# Nanobody substitutions against acyl carrier protein

Target, acyl carrier protein from Eubacteriales: MANGNERLSYKDIEDKFKELMVEYAIVTVPPEEINMDEKIENTFVNSILFIKIVVALETEFQFEFEDEDLNADSYTTLHDIVRYVENKIKSKGTL

Starting nanobody, numbered sequentially along its chain: QVQLQESGGGLVQPGGSLRLSCAASGTSLGLLFVGWYRQAPGKERELVASILDNDDIIYAESVEGRFTISRDNVKNTLYLQMNSLKPEDTAMYYCRDWLARSWGQGTQVTVSS

A model of the two together, with the target as the first chain:
């Protein structure tokens, strides 16, 4: 099991994602004020910010983004990033 | 374009130390988002440690307190100091540059009596 407990829910991942966004200064609001329906380009205005959250997520959840998914253009909203992480964690358990 | 070359692996006794190096060539931006992964036989590759552009460092729980990641942007080299090595640290160790989408070829670390 990549992160020790395969019972992680979408909400568990979303909560950690929000904490990381604040921890690495990607946003300046508290986690509970982050709008997950926000369009990617409004939060990730450059690739440096996006790669920062990618590294944090890979480290926290012990998975790898595919190289073709290392760009913000692959995602529409912040929910899409969390959904990607959830899918990668699940597929590591079955692959 | 960016090429990464690991070195410094080897055979070491439990409790021993090793220092891995990852030399980067072909980079015009330096080492901004870089890290070390490892893969033991029959296991999935796992992230060991990473350094972000602001020098924040993240360690996997299994190595925290024993391993130290660092970089030298004058020499374009990433390092991993590994202390208090255990048999479960035995793996092929890879460096990665996220921004360049580059991986090294790996250097083997074997911890065995």
């Amino acid at each position: 099991m990549a992160n020790g407990n395969e019972r992680l829910s979408y909400k568990d991942i979303e909560d950690k994602f929000k904490e990381l966004m604040v921890e690495y200064a990607i946003v300046t609001v508290p986690p509970e004020e982050i709008n997950m329906d926000e369009k990617i380009e409004n939060t990730f205005v450059n690739s440096i910010l996006f790669i920062k959250i990618v590294v944090a997520l890979e480290t926290e959840f012990q998975f790898e983004f595919e190289d073709e998914d290392l760009n913000a253009d692959s995602y529409t909203t912040l929910h899409d990033i969390v959904r990607y992480v959830e899918n990668k964690i699940k597929s590591k358990g079955t692959l | 374009q960016v090429q990464l070359q690991e070195s410094g692996g080897g055979l070491v006794q439990p409790g021993g130390s090793l220092r891995l190096s990852c030399a980067a060539s072909g980079t015009s931006l330096g080492l901004l988002f870089v890290g070390w992964y490892r893969q033991a036989p029959g296991k999935e590759r796992e992230l060991v440690a990473s350094i972000l552009d602001n020098d924040d460092i993240i360690y996997a729980e299994s190595v925290e307190g024993r391993f130290t990641i660092s970089r030298d942007n004058v020499k374009n080299t990433l390092y991993l100091q590994m202390n208090s090595l255990k048999p479960e640290d035995t793996a092929m160790y890879y460096c990665r540059d996220w921004l360049a989408r580059s991986w090294g070829q790996g250097t083997q670390v074997t911890v065995s009596s």

All structures here are computer models, and every binding outcome is predicted from them rather than measured.

## Candidate 1: I58F, R96D

Binder I58 rests against target Y24 and T59, while binder R96 forms salt bridges with target E58 and D67. What do a larger side chain and a reversed charge do?

Prediction: Binding is far weaker than for the starting design, which remains the reference. No reliable complex emerges. Aspartate would probably repel the acidic target residues, though neither substitution is tested alone.

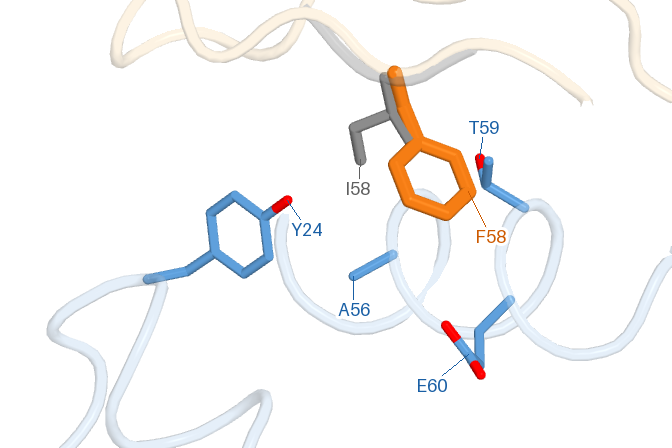
I58F laid onto the earlier pose, with the old side chain gray, the new one orange, and target Y24, A56, T59 and E60 blue. Only one of the repeated predictions is pictured each time, with dashes for its possible hydrogen bonds; the text counts only contacts that most of the models share.

## Candidate 2: L32I, F33L, S50G, L52Y

Binder L32 grazes target I48, and F33 lies against target I48, I51, K52 and V55. In CDR2, S50 hydrogen-bonds to target T59, and L52 meets target Y24 and V55. What follows from reshaping this patch?

Prediction: Affinity is lower, and the binder's placement is uncertain. Leucine may cover the target helix less fully than the F33 ring, but the other substitutions could also contribute.

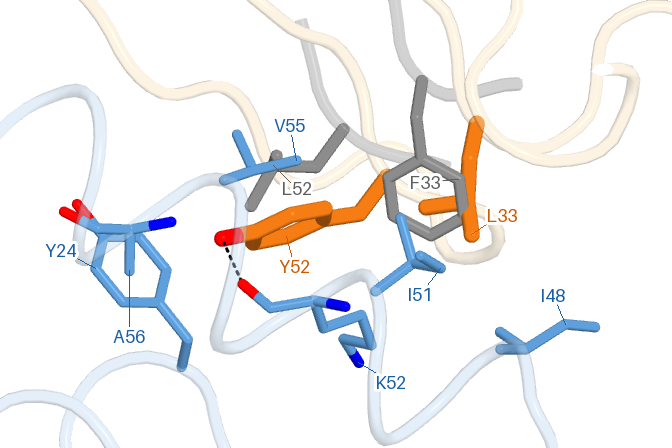
L52Y and F33L beside target Y24, I48, I51, K52 and V55.

## Candidate 3: W98Y

In CDR3, W98 touches target I51, V55 and E58 and hydrogen-bonds to E58. How does a smaller aromatic side chain fare?

Prediction: The modelled interface deteriorates. Y98 keeps the hydrogen bond and the I51 and V55 contacts, and binder W103 gains a hydrogen bond to target D67. However, Y98 and binder L47 no longer pack against target E58, and L47 loses its backbone hydrogen bond to target Q62, suggesting a looser fit.

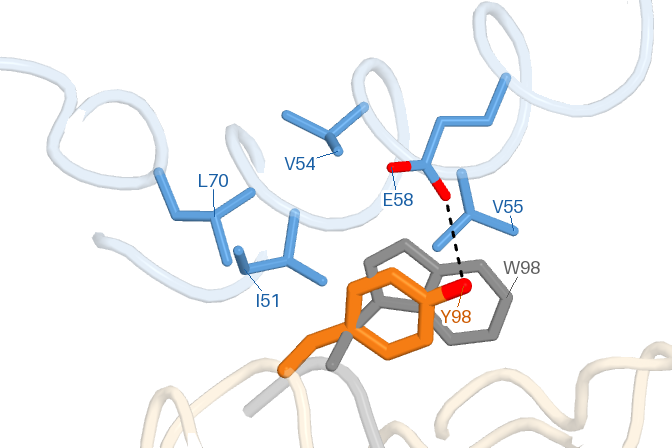
W98Y among target I51, V54, V55, E58 and L70.

## Candidate 4: S50T, D53Y, L99F, R101Y

Binder S50 hydrogen-bonds to target T59, D53 pairs with target K52, and L99 skims target I48 and I51. Binder R101 touches target L70 and hydrogen-bonds to its backbone. Does a more aromatic surface suit the site?

Prediction: The modelled interaction gets much weaker, with no dependable binding geometry. Tyrosines remove charges that complement target K52 and the region around D67, which plausibly contributes.

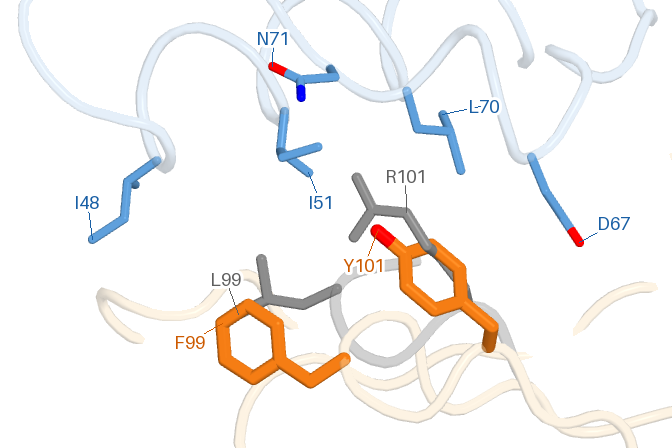
R101Y and L99F near target I48, I51, D67, L70 and N71.

## Candidate 5: N54D

N54 in CDR2 only brushes target K52. What does a negative charge do here?

Prediction: Affinity is essentially unchanged, so the reference stays. D54 forms a salt bridge with K52, while binder E44 loses its packing against target K92. The new pairing may add little because binder D53 already engages K52.

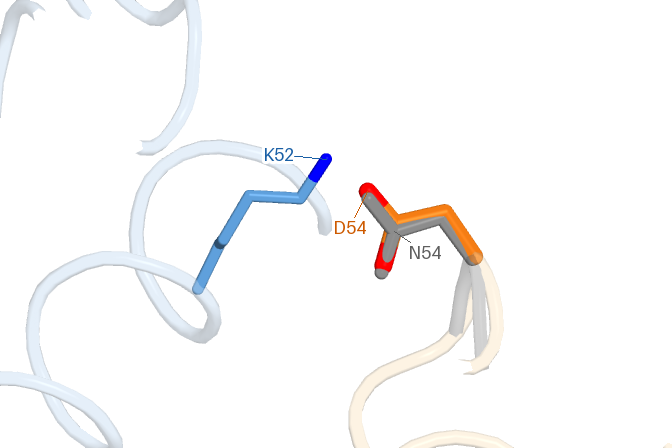
N54D next to target K52.

## Candidate 6: N54D, D55G, I58L, W98Y

Binder N54 grazes target K52, and D55 has no lasting target contact. Binder I58 meets target Y24 and T59, and W98 lies against target I51, V55 and E58. How do these substitutions behave together?

Prediction: Binding is stronger, and this candidate becomes the reference. D54 pairs with target K52, and L58 touches target V55 and T59. Y98 retains the tryptophan's contacts and adds target V54 and L70. Since N54D alone is neutral and W98Y alone unfavorable, D55G or I58L may help the binder settle differently, but neither is isolated.

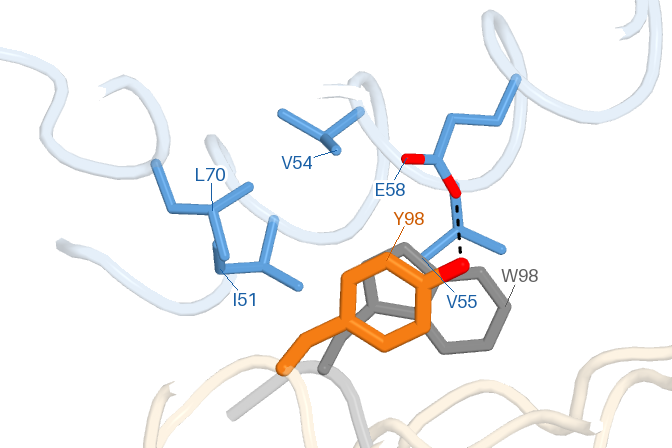
W98Y with target I51, V54, V55, E58 and L70.

## Candidate 7: F33H, L52P, D56S, L58I

Binder F33 covers target I48, I51 and K52, while L52 meets target Y24 and V55. Binder D56 skims Y24, and L58 touches target V55 and T59. What happens when all are replaced?

Prediction: Affinity is far lower, and no trustworthy pose is found. Histidine is more polar than phenylalanine and proline restricts the backbone, so either could disturb the hydrophobic packing.

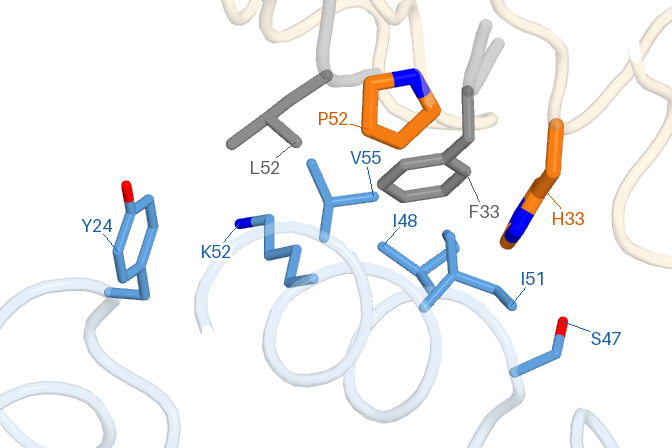
F33H and L52P facing target Y24, I48, I51, K52 and V55.

## Candidate 8: D53G, D56E, L58F, R101P

Binder D53 pairs with target K52, D56 brushes target Y24, and L58 meets target V55 and T59. Binder R101 lies along target D67 and L70, hydrogen-bonding to N71 and the L70 backbone. How does the interface respond?

Prediction: The modelled interface deteriorates sharply. E56 reaches target Y24 and K52, and F58 touches target Y24, V55 and A56. But G53 loses the salt bridge and P101 keeps only D67, losses that probably outweigh the gains.

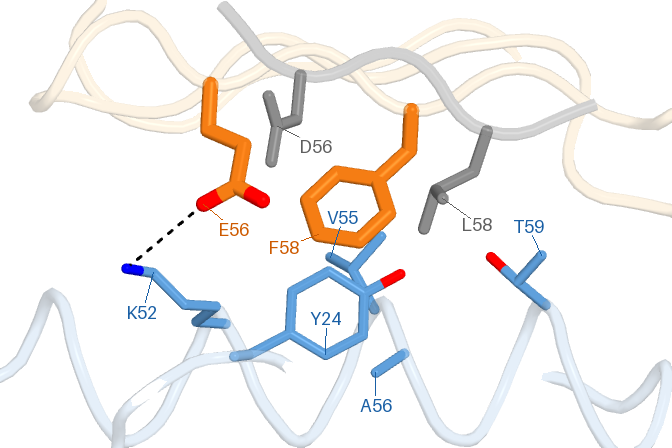
L58F and D56E beside target Y24, K52, V55, A56 and T59.

## Candidate 9: V34A, R101L

V34 in CDR1 makes no stable target contact, whereas binder R101 engages target D67, L70 and N71. What do alanine and leucine bring?

Prediction: Binding is much weaker, without a well-defined complex. The likelier cause is R101L, since leucine lacks arginine's charge and side-chain hydrogen bonds.

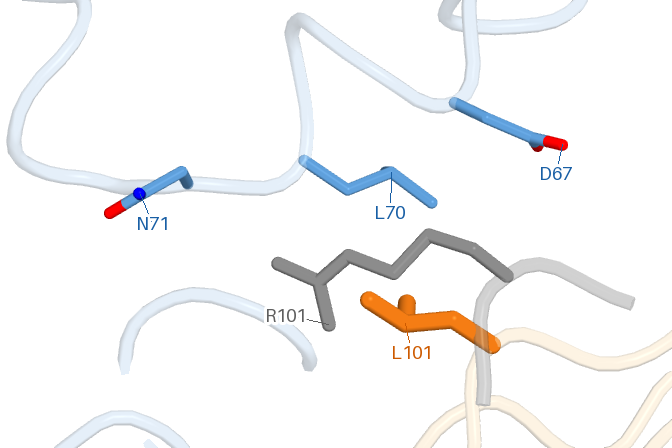
R101L near target D67, L70 and N71.

## Candidate 10: L52I, D54N

Binder L52 rests on target Y24 and V55, and D54 pairs with target K52. Do substitutions of similar size matter?

Prediction: This candidate is predicted to bind far worse, and its contacts cannot be assigned. Asparagine and aspartate at position 54 perform alike in the starting design, so suspicion leans toward isoleucine's branching near the backbone.

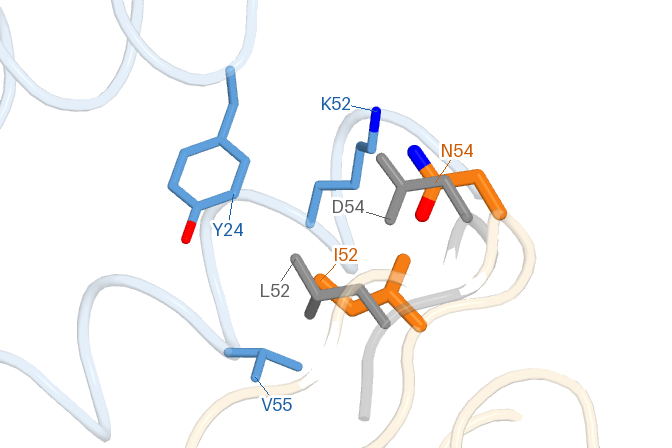
L52I and D54N with target Y24, K52 and V55.

## Candidate 11: D54E, R101T

Binder D54 forms a salt bridge with target K52, and R101 engages target D67, L70 and N71. What if the first lengthens and the second shortens?

Prediction: Affinity is much lower. E54 preserves the salt bridge, and T101 still touches D67 and L70. The hydrogen bonds to N71 and the L70 backbone disappear, suggesting that arginine's reach matters.

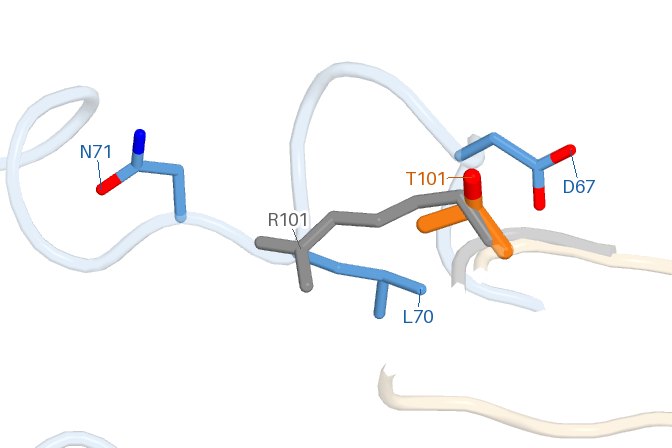
R101T beside target D67, L70 and N71.

## Candidate 12: G55D

G55 in CDR2 has no persistent contact with the target. What does restoring aspartate do?

Prediction: The modelled interaction gets far weaker, and the pose becomes uncertain. Contacts do not explain this. The starting design accommodates D55, so the altered loop may need glycine's flexibility or tolerate extra charge poorly beside D54.

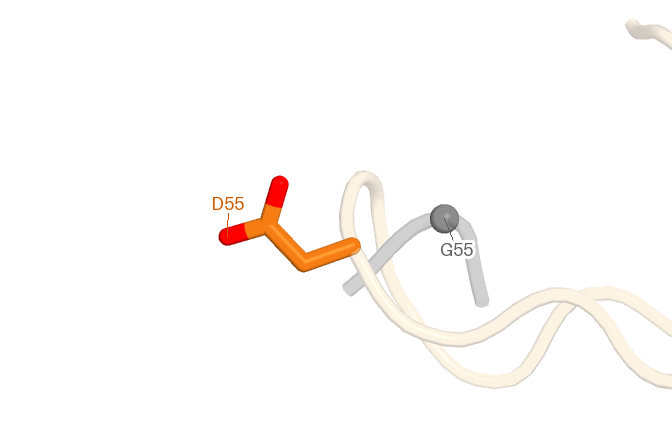
G55D, with no target residue close enough to draw.

## Candidate 13: L52F, I57T

Binder L52 touches target Y24 and V55, while binder I57 makes no lasting contact. How do a ring and a small polar residue fare?

Prediction: Binding is far weaker. F52 adds packing against target K52, and T57 stays uninvolved. Binder D53 loses its K52 salt bridge, and binder Y37 and Y98 lose packing against target E64 and V54, respectively. The bulkier ring may displace its neighbors.

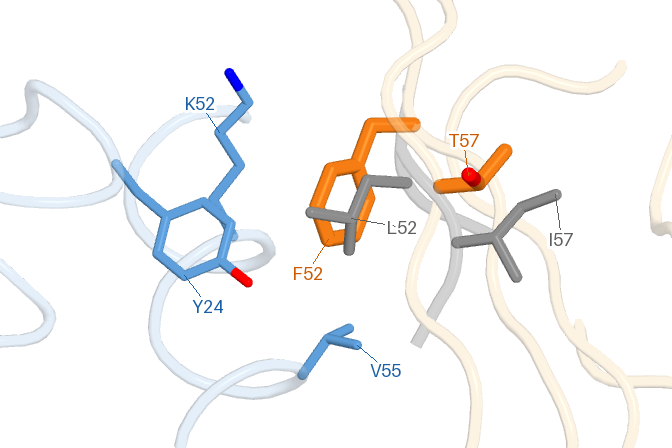
L52F and I57T with target Y24, K52 and V55.

## Candidate 14: V34A, D56E

Binder V34 does not steadily touch the target, and D56 only grazes target Y24. What comes of trimming one and extending the other?

Prediction: The modelled interface improves, making this the reference. E56 packs against Y24 and hydrogen-bonds to it, despite approaching the like-charged target E23. Its extra length probably helps, although A34, still out of contact, could act indirectly.

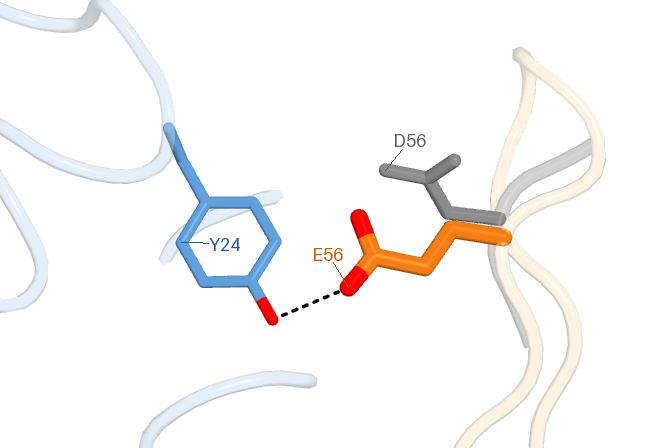
D56E next to target Y24.

## Candidate 15: F33Y, D53Q, Y98H, R101K

Binder F33 and Y98 cover the target helix from I48 to E58. Binder D53 pairs with target K52, and R101 lies against target D67 and L70. Can related side chains stand in?

Prediction: Affinity is far lower, with no reliable placement. Added polarity against the hydrophobic helix and the lost D53 charge are plausible causes that cannot be separated here.

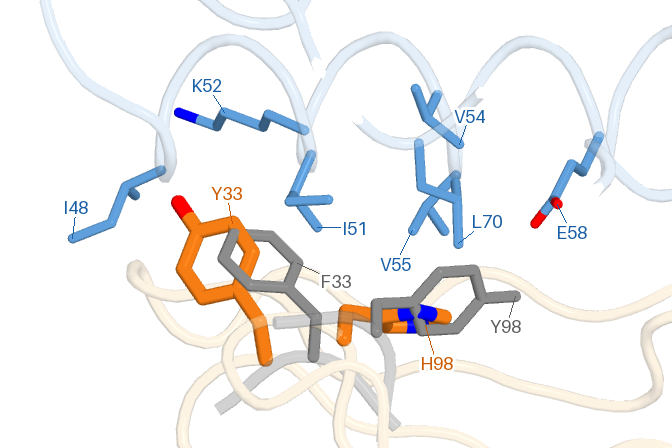
Y98H and F33Y among target I48, I51, K52, V54, V55, E58 and L70.

## Candidate 16: I57T

I57 in CDR2 has no stable target contact. What does threonine do by itself?

Prediction: Binding is stronger, and the substitution is kept. T57 also lacks steady contacts, so any explanation, such as a change in loop shape, is speculative. The result points toward L52F as the problem in candidate 13, although the backgrounds differ.

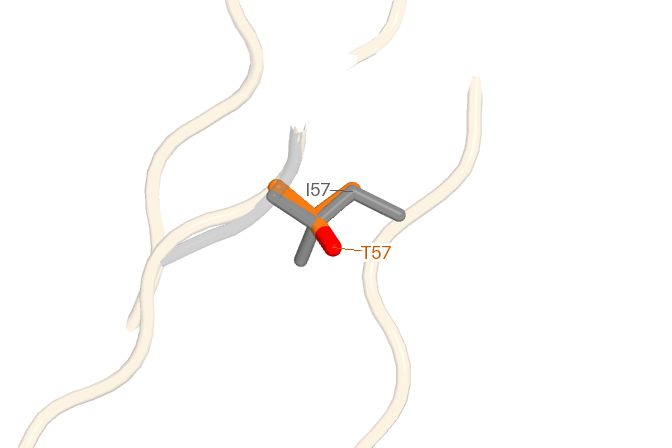
I57T, with no target residue near enough to show.

## The design with V34A, N54D, D55G, D56E, I57T, I58L and W98Y

Candidate 16 is the best overall, with a confidently modelled interface and far stronger predicted binding than the starting nanobody.

Final sequence: QVQLQESGGGLVQPGGSLRLSCAASGTSLGLLFAGWYRQAPGKERELVASILDDGETLYAESVEGRFTISRDNVKNTLYLQMNSLKPEDTAMYYCRDYLARSWGQGTQVTVSS

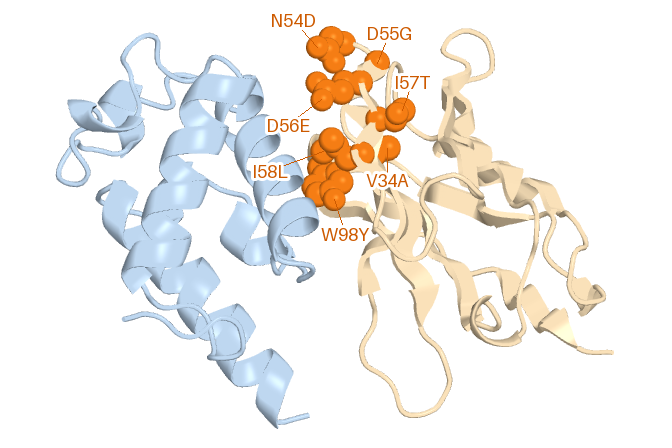
The final complex, with the target pale blue, the binder pale orange, and side chains that differ from the start as orange spheres.

## What this target wants from a binder

The predictions favor a hydrophobic center. Aromatic binder F33 and Y98 cover the helix bearing target I48, I51, V54 and V55, while binder L52 and L58 meet target Y24, V55 and T59. Y98 also hydrogen-bonds to target E58, but is favored only alongside other substitutions.

Around this center, they favor complementary polar groups. Binder R96 pairs with target E58 and D67, and the long R101 reaches target L70 and N71. Acidic binder D53 and E56 engage target K52 and Y24, respectively, whereas the D54 salt bridge is not among the final contacts. Framework Y37, R45, L47 and W103 support the interface along target E58 to D67.

Designs that replace binder F33, L52, D53, R96 or R101 all have weaker predicted binding, although each carries several substitutions. The models therefore argue against changing leucine's shape at 52 or giving up those rings and charges. They also favor G55 and T57 in the altered CDR2, so residues without direct target contacts deserve care too.